# Shaping a nanobody against a YcgL domain

The surface this nanobody covers on the YcgL domain-containing protein from Arenimonas is a largely nonpolar patch, formed by a helix and a neighboring strand and edged with positively charged side chains.

Target sequence: MPVFVYKSLRKPDTYLYVPARDAFGAVPEAVQAPLKPWQFVLEFELTTGRRLARVDAAVLARNLAERGFHLQFPPTVLDPLVAGGVGDG

Starting nanobody: QVQLVESGGGLVQAGGSLRLSCTASGYDLADMFLAWYRQAPGKERELVAAIDPDGDSSYADSVKGRFTISRDNTKNTVSLQMDSLKPEDTAVYYCNAIQLSARTSRIKEFWGQGTQVTVSS

Computed backbone of the complex, before any changes:
């Protein structure tokens, strides 16, 4: 499944993933408004078994399929799987 | 059960001020995206102001410089200070709260019942 990644220019280390380019319509206005503008970062193909540094691939795939976006914040407590982008841990 | 309860609405003359308040029971607002929407008769509901969990806010162009959204996590409350009110601000104002999880697909969204604001000329 194709994934399009955007970063918030207002909030550091905050990323939005959508299943189509510029597909922001599924994101609630109240969530987007304090985070806009968005900057496109990259596009990739999400496949079964893909390892991602900042997000669990299964969670990402489910959120994209079921709600049409995934929003990733830096954690309050470091998550060993996504913390600091240090390896696939 | 989560309930959002708005207060502070009423009738005010143009140029006046009102402060809306929205208090949650049954759920903690601290991690949530909070917003005020409004709906005038015959119009679609529109976003007025939004504030994220860290306190960063955004406003509709029509209210910038006149309205201020704020949150007080110790009182579990989001507020909207409305200054320099105009007749076109007349609407029912709704409190909105959204919780996102990075680990699940669920969005939890809550709405208040609304509070009437009427601005007379």
């Amino acid at each position: 499944m194709p994934v399009f990644v955007y970063k918030s220019l207002r909030k550091p280390d905050t990323y939005l993933y959508v299943p189509a380019r510029d597909a922001f319509g599924a994101v609630p206005e109240a969530v987007q408004a304090p985070l806009k503008p968005w900057q496109f970062v990259l596009e990739f193909e999400l496949t079964t078994g893909r390892r991602l540094a900042r997000v669990d691939a299964a969670v990402l795939a489910r959120n994209l399929a079921e709600r049409g976006f995934h929003l990733q914040f830096p954690p309050t407590v470091l998550d060993p799987l996504v913390a600091g982008g240090v390896g696939d841990g | 059960q989560v309930q959002l309860v708005e207060s502070g609405g009423g009738l005010v003359q143009a140029g006046g001020s009102l402060r809306l308040s929205c208090t949650a029971s049954g759920y903690d607002l601290a991690d949530m995206f909070l917003a005020w929407y409004r709906q005038a008769p015959g119009k679609e509901r529109e976003l007025v102001a939004a504030i994220d969990p860290d306190g960063d806010s955004s406003y509709a162009d029509s209210v910038k410089g006149r309205f201020t959204i704020s949150r007080d996590n110790t009182k579990n409350t989001v507020s909207l200070q409305m200054d320099s009110l105009k007749p076109e601000d007349t609407a029912v104002y709704y409190c909105n709260a959204i919780q996102l999880s990075a680990r699940t697909s669920r969005i939890k969204e809550f709405w208040g019942q609304g509070t009437q604001v009427t601005v007379s000329s």

The helix presents target A30, V31 and P34, while target F69, L71 and F73 lie in and beside the strand. Target R10 and K11 sit in a loop facing the nanobody's CDR2, and target N63 and R67 lie on a second helix facing CDR3. Numbering is sequential along each chain and follows no antibody scheme. Residues belong to the binder unless assigned to the target.

Each trial mutates the parent, meaning the best design so far, and is compared with it. All structures and outcomes are computed predictions, without experimental confirmation.

## CDR3 and the nonpolar patch

Trial 1 makes S105->G in CDR3, and the variant's predicted affinity is higher than the parent's. S105 lies against target R62, N63 and E66, with hydrogen bonds to the last two. Glycine exchanges these for a backbone hydrogen bond to target R67. Elsewhere, A35, Y37 and A102 reach target A30, E29 and F73 respectively, while F33 leaves target F73 and L100 leaves target V31. Glycine's flexibility may let the binder settle differently. The mutation is kept.

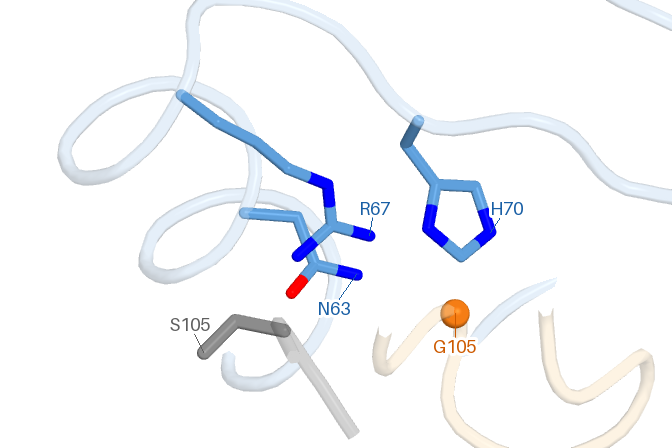
S105->G near target N63, R67 and H70, with the old binder laid onto the new pose, the old side chain in gray, the new in orange and target residues in blue. Throughout, dashed lines are the polar contacts of just the one model drawn; the discussion ignores those that don't recur across predictions.

Trial 2 pairs F33->Y in CDR1 with S101->N in CDR3, and modelling suggests poorer binding. Tyrosine still meets target V31, but asparagine loses the serine's faint contact with target F73. The binder shifts, separating A35, L100 and A102 from target A30, L71 and F73. Either mutation could be responsible, and the parent stands.

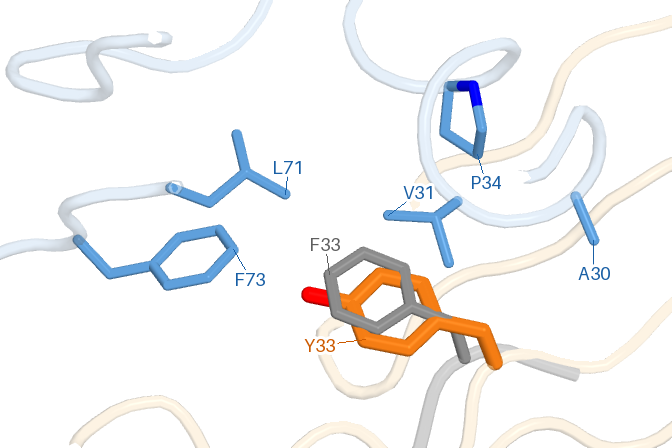
F33->Y beside target V31, P34, L71 and F73.

Trial 3 combines L100->I and I107->V in CDR3, which are predicted to stabilize the complex. I100 keeps the leucine's contacts with target L71 and F73 and adds target V31, bridging strand and helix. V107 stays against target R67 and trades target P28 for F69. F33 also gains target P34 and L35, although G105 loses its hydrogen bond. Fuller nonpolar packing probably outweighs that loss, and both mutations carry forward.

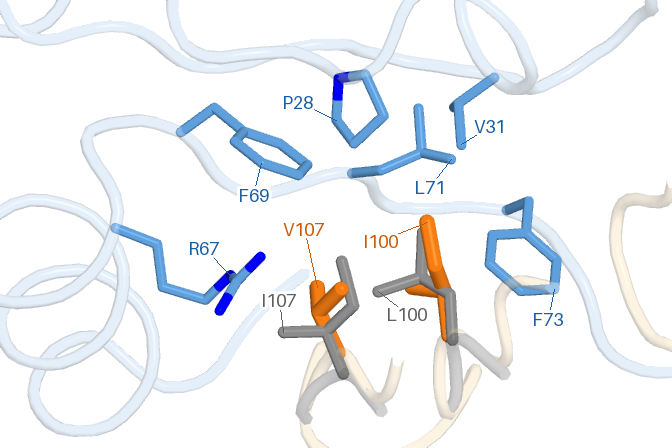
L100->I and I107->V among target P28, V31, R67, F69, L71 and F73.

## Around the target helix

Trial 4 introduces F33->R, A50->S, I100->L and A102->G across the three CDRs, and the variant is expected to bind far more weakly than the parent. In the parent, F33 covers target V31, P34, L35 and L71, A50 meets target A30, and I100 and A102 share target F73. The variant cannot be placed reliably, so its contacts are unknown. A charged arginine among nonpolar groups is one plausible cause. The parent stays.

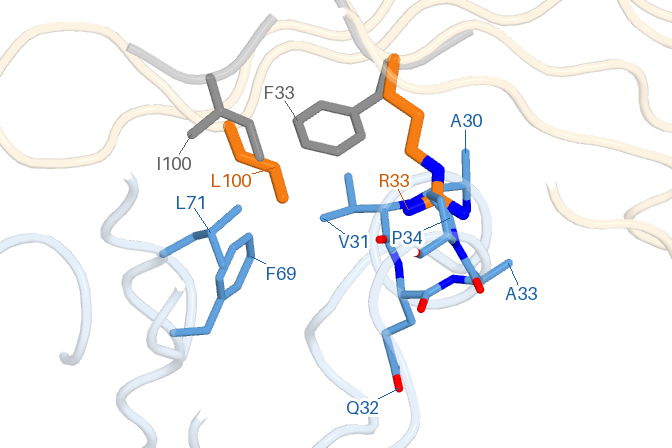
I100->L and F33->R near target V31, P34, F69 and L71, with the variant laid onto the earlier design's pose.

With F33->Y and A50->D in trial 5, binding is expected to fall sharply. Again no dependable arrangement emerges. Aspartate would bring a charge to where A50 touches the methyl group of target A30, and tyrosine would add a hydroxyl to the ring lying on the helix. Burying polar groups without partners is costly, which may explain the result. Neither is kept.

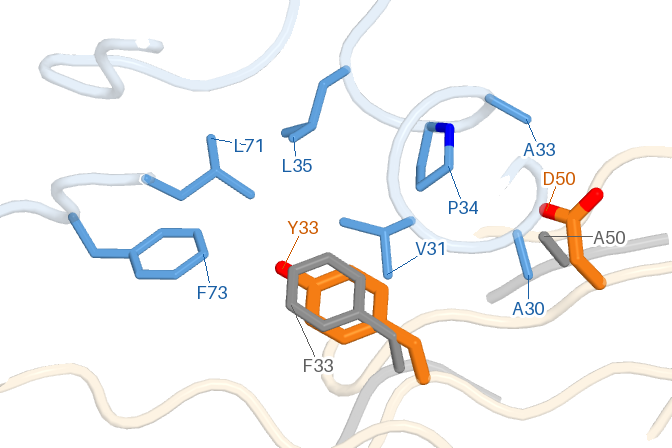
F33->Y and A50->D beside target A30, V31, P34 and L35.

Trial 6 brings together A50->P, I98->S, S101->T and R103->Y, a large predicted regression from the parent. Beforehand, A50 rests on target A30 and I98 on target P28 and V31, whereas S101 only grazes the target and R103 has no lasting partner. The variant's position is too uncertain to read. Lost packing at 98 or backbone strain from proline could contribute, and the set is dropped.

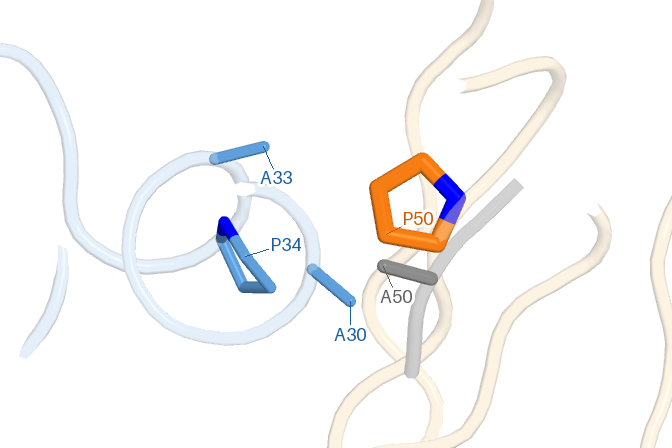
A50->P beside target A30, A33 and P34.

Trial 7 makes I98->V alone in CDR3, and predicted affinity is about the same as the parent's. Valine touches target P28 and V31 just as isoleucine does. Both branch at the beta carbon, so isoleucine's extra carbon appears dispensable. The parent retains I98.

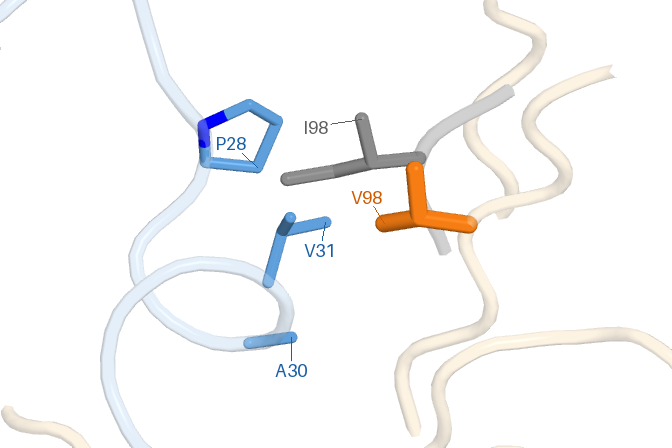
I98->V beside target P28, A30 and V31.

Trial 8 joins F33->L with S58->Y in CDR2, and the calculation suggests much poorer binding. Leucine touches only target A30, giving up the ring's broad coverage. Tyrosine lies against target A33 and P34 but lacks the serine's hydrogen bond to the backbone of target A33. Y37 and L47 replace A35 and A50 against target A30, and D52 leaves target P34. The helix seems less well seated, and the parent is unchanged.

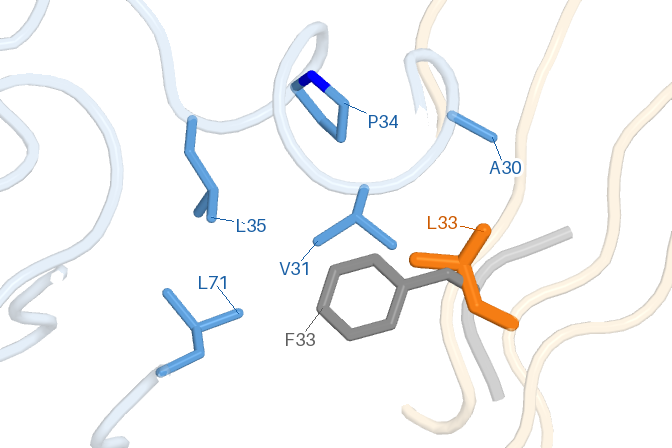
F33->L among target A30, V31, P34, L35 and L71.

## The charged edges and the CDR3 loop

Trial 9 makes F33->W, D52->V, D56->E and T104->Q, which are predicted to destabilize the complex. Tryptophan keeps the phenylalanine's partners, and Q104 adds hydrogen bonding to target R62 while retaining the backbone bond to target N63. In CDR2, both mutated aspartates lose their salt bridges with target K11: V52 keeps only its contact with target P34, and E56 pairs with target R10. Poorer charge pairing with the lysine is a possible cause, as is tryptophan's bulk. None is adopted.

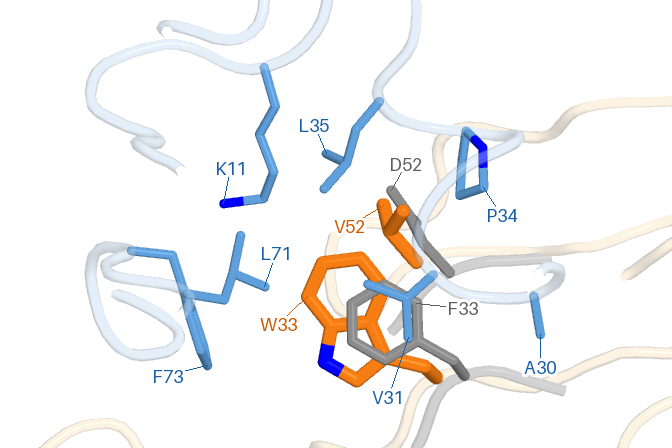
F33->W and D52->V near target K11, V31, P34, L35 and L71.

Trial 10 places N96->L and V107->I in CDR3, and the variant is expected to bind far more weakly than the parent. The local contacts do not explain this, since residue 96 still only brushes target A30 and residue 107 still meets target R67 and F69. Farther away, A102 loses target F73 and its backbone hydrogen bond to target Q72, and A35 leaves target A30, although F33 and L47 gain contacts. The effect may therefore be indirect. The parent stands.

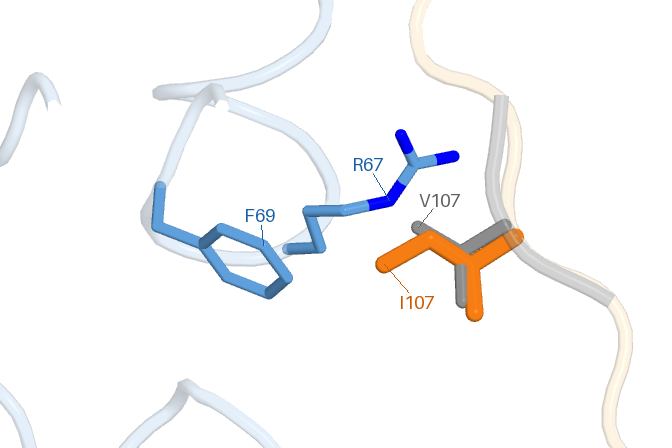
V107->I beside target R67 and F69.

With M32->D, D56->L, Q99->Y and A102->P in trial 11, binding is expected to increase. Positions 32 and 99 have no consistent target contact before or after. L56 gives up the salt bridge with target K11 and lies against target R10 and K11, whose long side chains offer nonpolar surface. P102 preserves the alanine's backbone hydrogen bond to target Q72 and contact with target F73, and adds target P75. A50 gains target P34, while V107 loses target F69. Proline may both stiffen CDR3 and extend its packing, but its share is not isolated. All four carry forward.

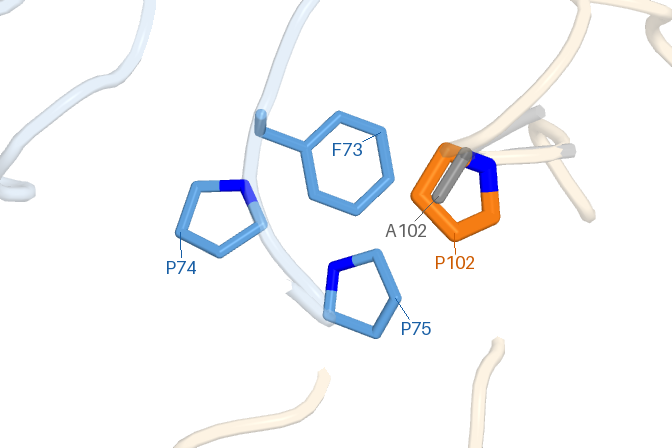
A102->P beside target F73, P74 and P75.

Trial 12 introduces D52->L, L56->F, I100->K and P102->R, a large predicted step back from the parent. No trustworthy complex results, so only the old contacts guide interpretation. Leucine cannot form the D52 salt bridge with target K11, and phenylalanine adds bulk beside target R10 and K11. Lysine and arginine put positive charges where I100 and P102 cover nonpolar surface around target F73, probably a poor match. The set is discarded.

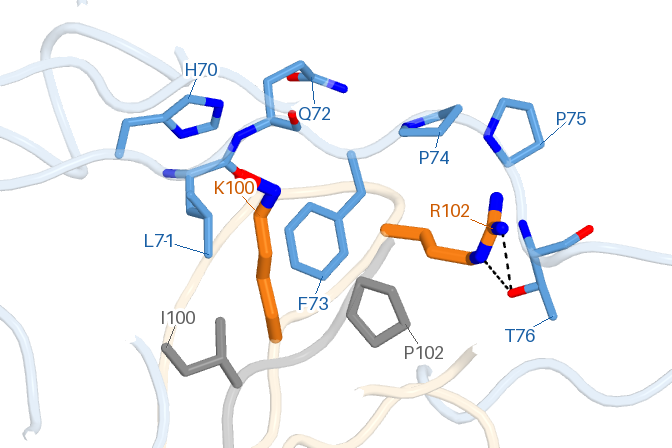
I100->K and P102->R along target L71, Q72, F73 and P75.

## The helix face and its neighbors

Trial 13 pairs N96->L with I98->L, and predicted affinity is lower than the parent's. Residue 96 remains at the fringe of target A30, and L98 keeps target P28 and V31. However, A35 loses target A30, and framework Y37 loses its hydrogen bond to that residue's backbone. One or both leucines may nudge the helix out of place. Neither is retained.

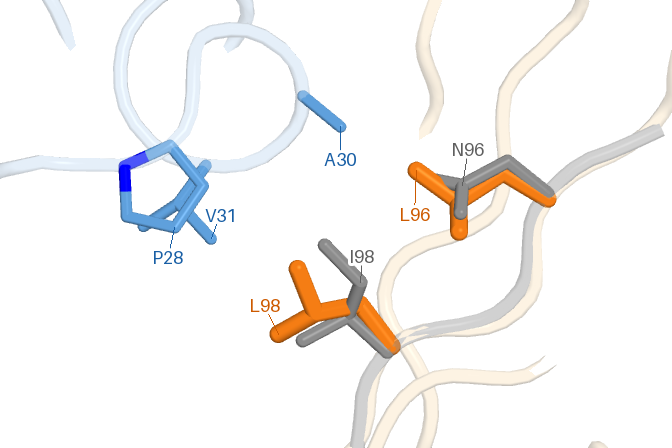
I98->L and N96->L near target P28, A30 and V31, with the old binder laid onto the new pose.

Trial 14 combines F33->I, D52->E, S58->W and T104->P, and modelling points to much poorer binding. Of the ring's partners, I33 keeps only target V31. E52 preserves the salt bridge with target K11, but W58 loses the hydrogen bond to target A33, and P104 swaps a backbone bond to target N63 for contact with target V59 and R62. I100 also leaves target L71. New backbone bonds from S101 and R103 to target R67 apparently fail to compensate, and the parent stays.

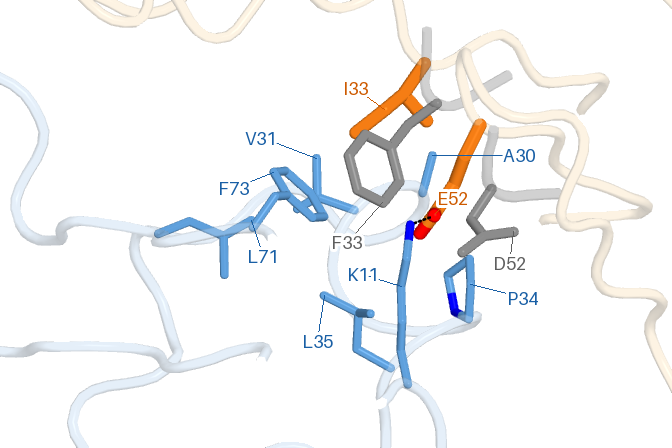
F33->I and D52->E near target K11, V31, P34, L35 and L71.

Trial 15 makes F33->Y, S57->A, S58->R and G105->L, which are predicted to destabilize the complex greatly. The binder sits differently altogether. Y33 moves from the helix to target L42 and F44, R58 moves to target E43, and A57 loses the serine's backbone hydrogen bond to target R10. Where glycine only skims the surface, L105 meets target Y17, V55, H70 and Q72. The original arrangement may be unable to accommodate these side chains together, and none is kept.

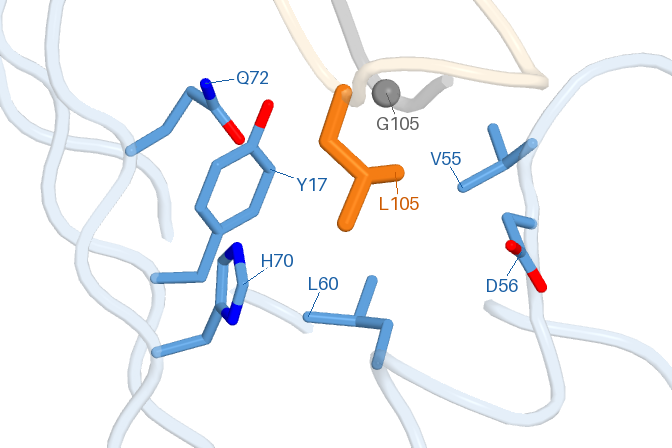
G105->L among target Y17, V55, H70 and Q72, with the old binder laid onto the new pose.

Trial 16 introduces F33->Y, S57->E, P102->T and V107->S, and the variant is expected to show far weaker binding than the parent. Y33 stays on the helix but trades target L71 for F73, and E57 keeps the backbone bond to target R10. T102 loses target Q72 and P75, while S107 replaces packing against target R67 with a hydrogen bond. R106 also comes close to target R62. Looser CDR3 packing and repulsion between these arginines may both contribute. The parent stands.

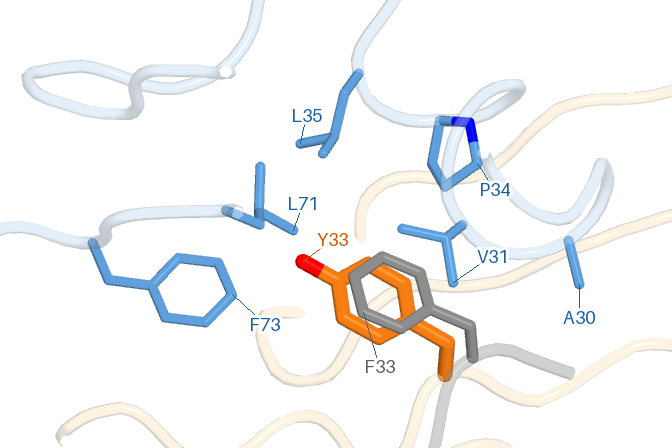
F33->Y among target V31, P34, L35, L71 and F73.

With I98->M alone in trial 17, binding is expected to decrease. Methionine reaches the same target residues, P28 and V31, so the contacts do not account for the difference. Since valine is tolerated, a compact, beta-branched side chain may suit this site better than a long, flexible one. I98 remains.

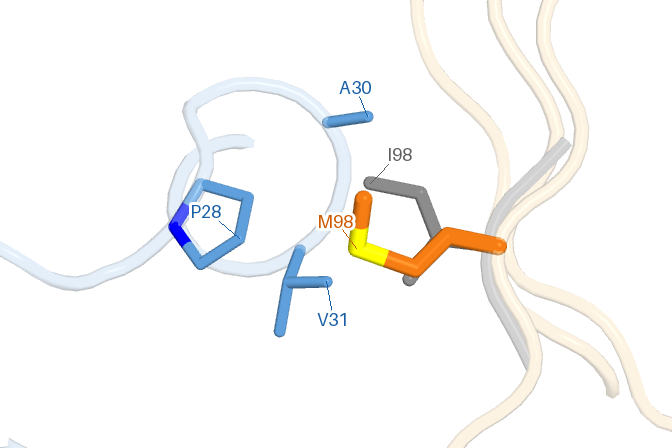
I98->M beside target P28, A30 and V31.

## The whole interface

The best design comes from trial 11 and carries M32->D, D56->L, Q99->Y, L100->I, A102->P, S105->G and I107->V. Its interface is modelled with confidence, and its predicted binding is far better than that of the starting nanobody.

Final nanobody: QVQLVESGGGLVQAGGSLRLSCTASGYDLADDFLAWYRQAPGKERELVAAIDPDGLSSYADSVKGRFTISRDNTKNTVSLQMDSLKPEDTAVYYCNAIYISPRTGRVKEFWGQGTQVTVSS

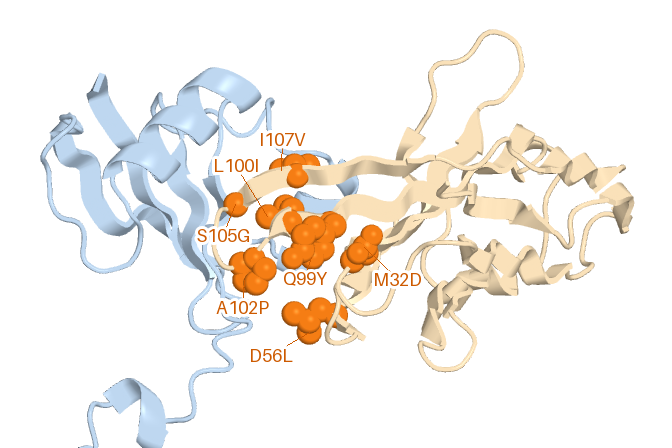
The final complex, with the target in pale blue, the binder in pale orange and side chains that differ from the start as orange spheres.

The predictions favor a closely fitted nonpolar center. F33 and I100 span the target's helix and strand, small alanines at 35 and 50 sit against target A30, and isoleucine or valine at 98 covers target P28 and V31. Every variant replacing F33 fares worse, although each also carries other mutations.

Around that center, they favor aspartates at 52 and 54 for target K11, along with hydrogen bonds from Y37 and S58 to the target helix backbone and backbone bonds linking S57 and T104 to target R10 and N63. Glycine is preferred to serine at 105, while L56, I100, P102 and V107 have support only as parts of combinations.

The changes to avoid, judged mostly from combined mutations, are charged or polar groups facing the nonpolar patch, bulky residues at 58, loss of the acid at 52, leucine at 96, and leucine or methionine at 98.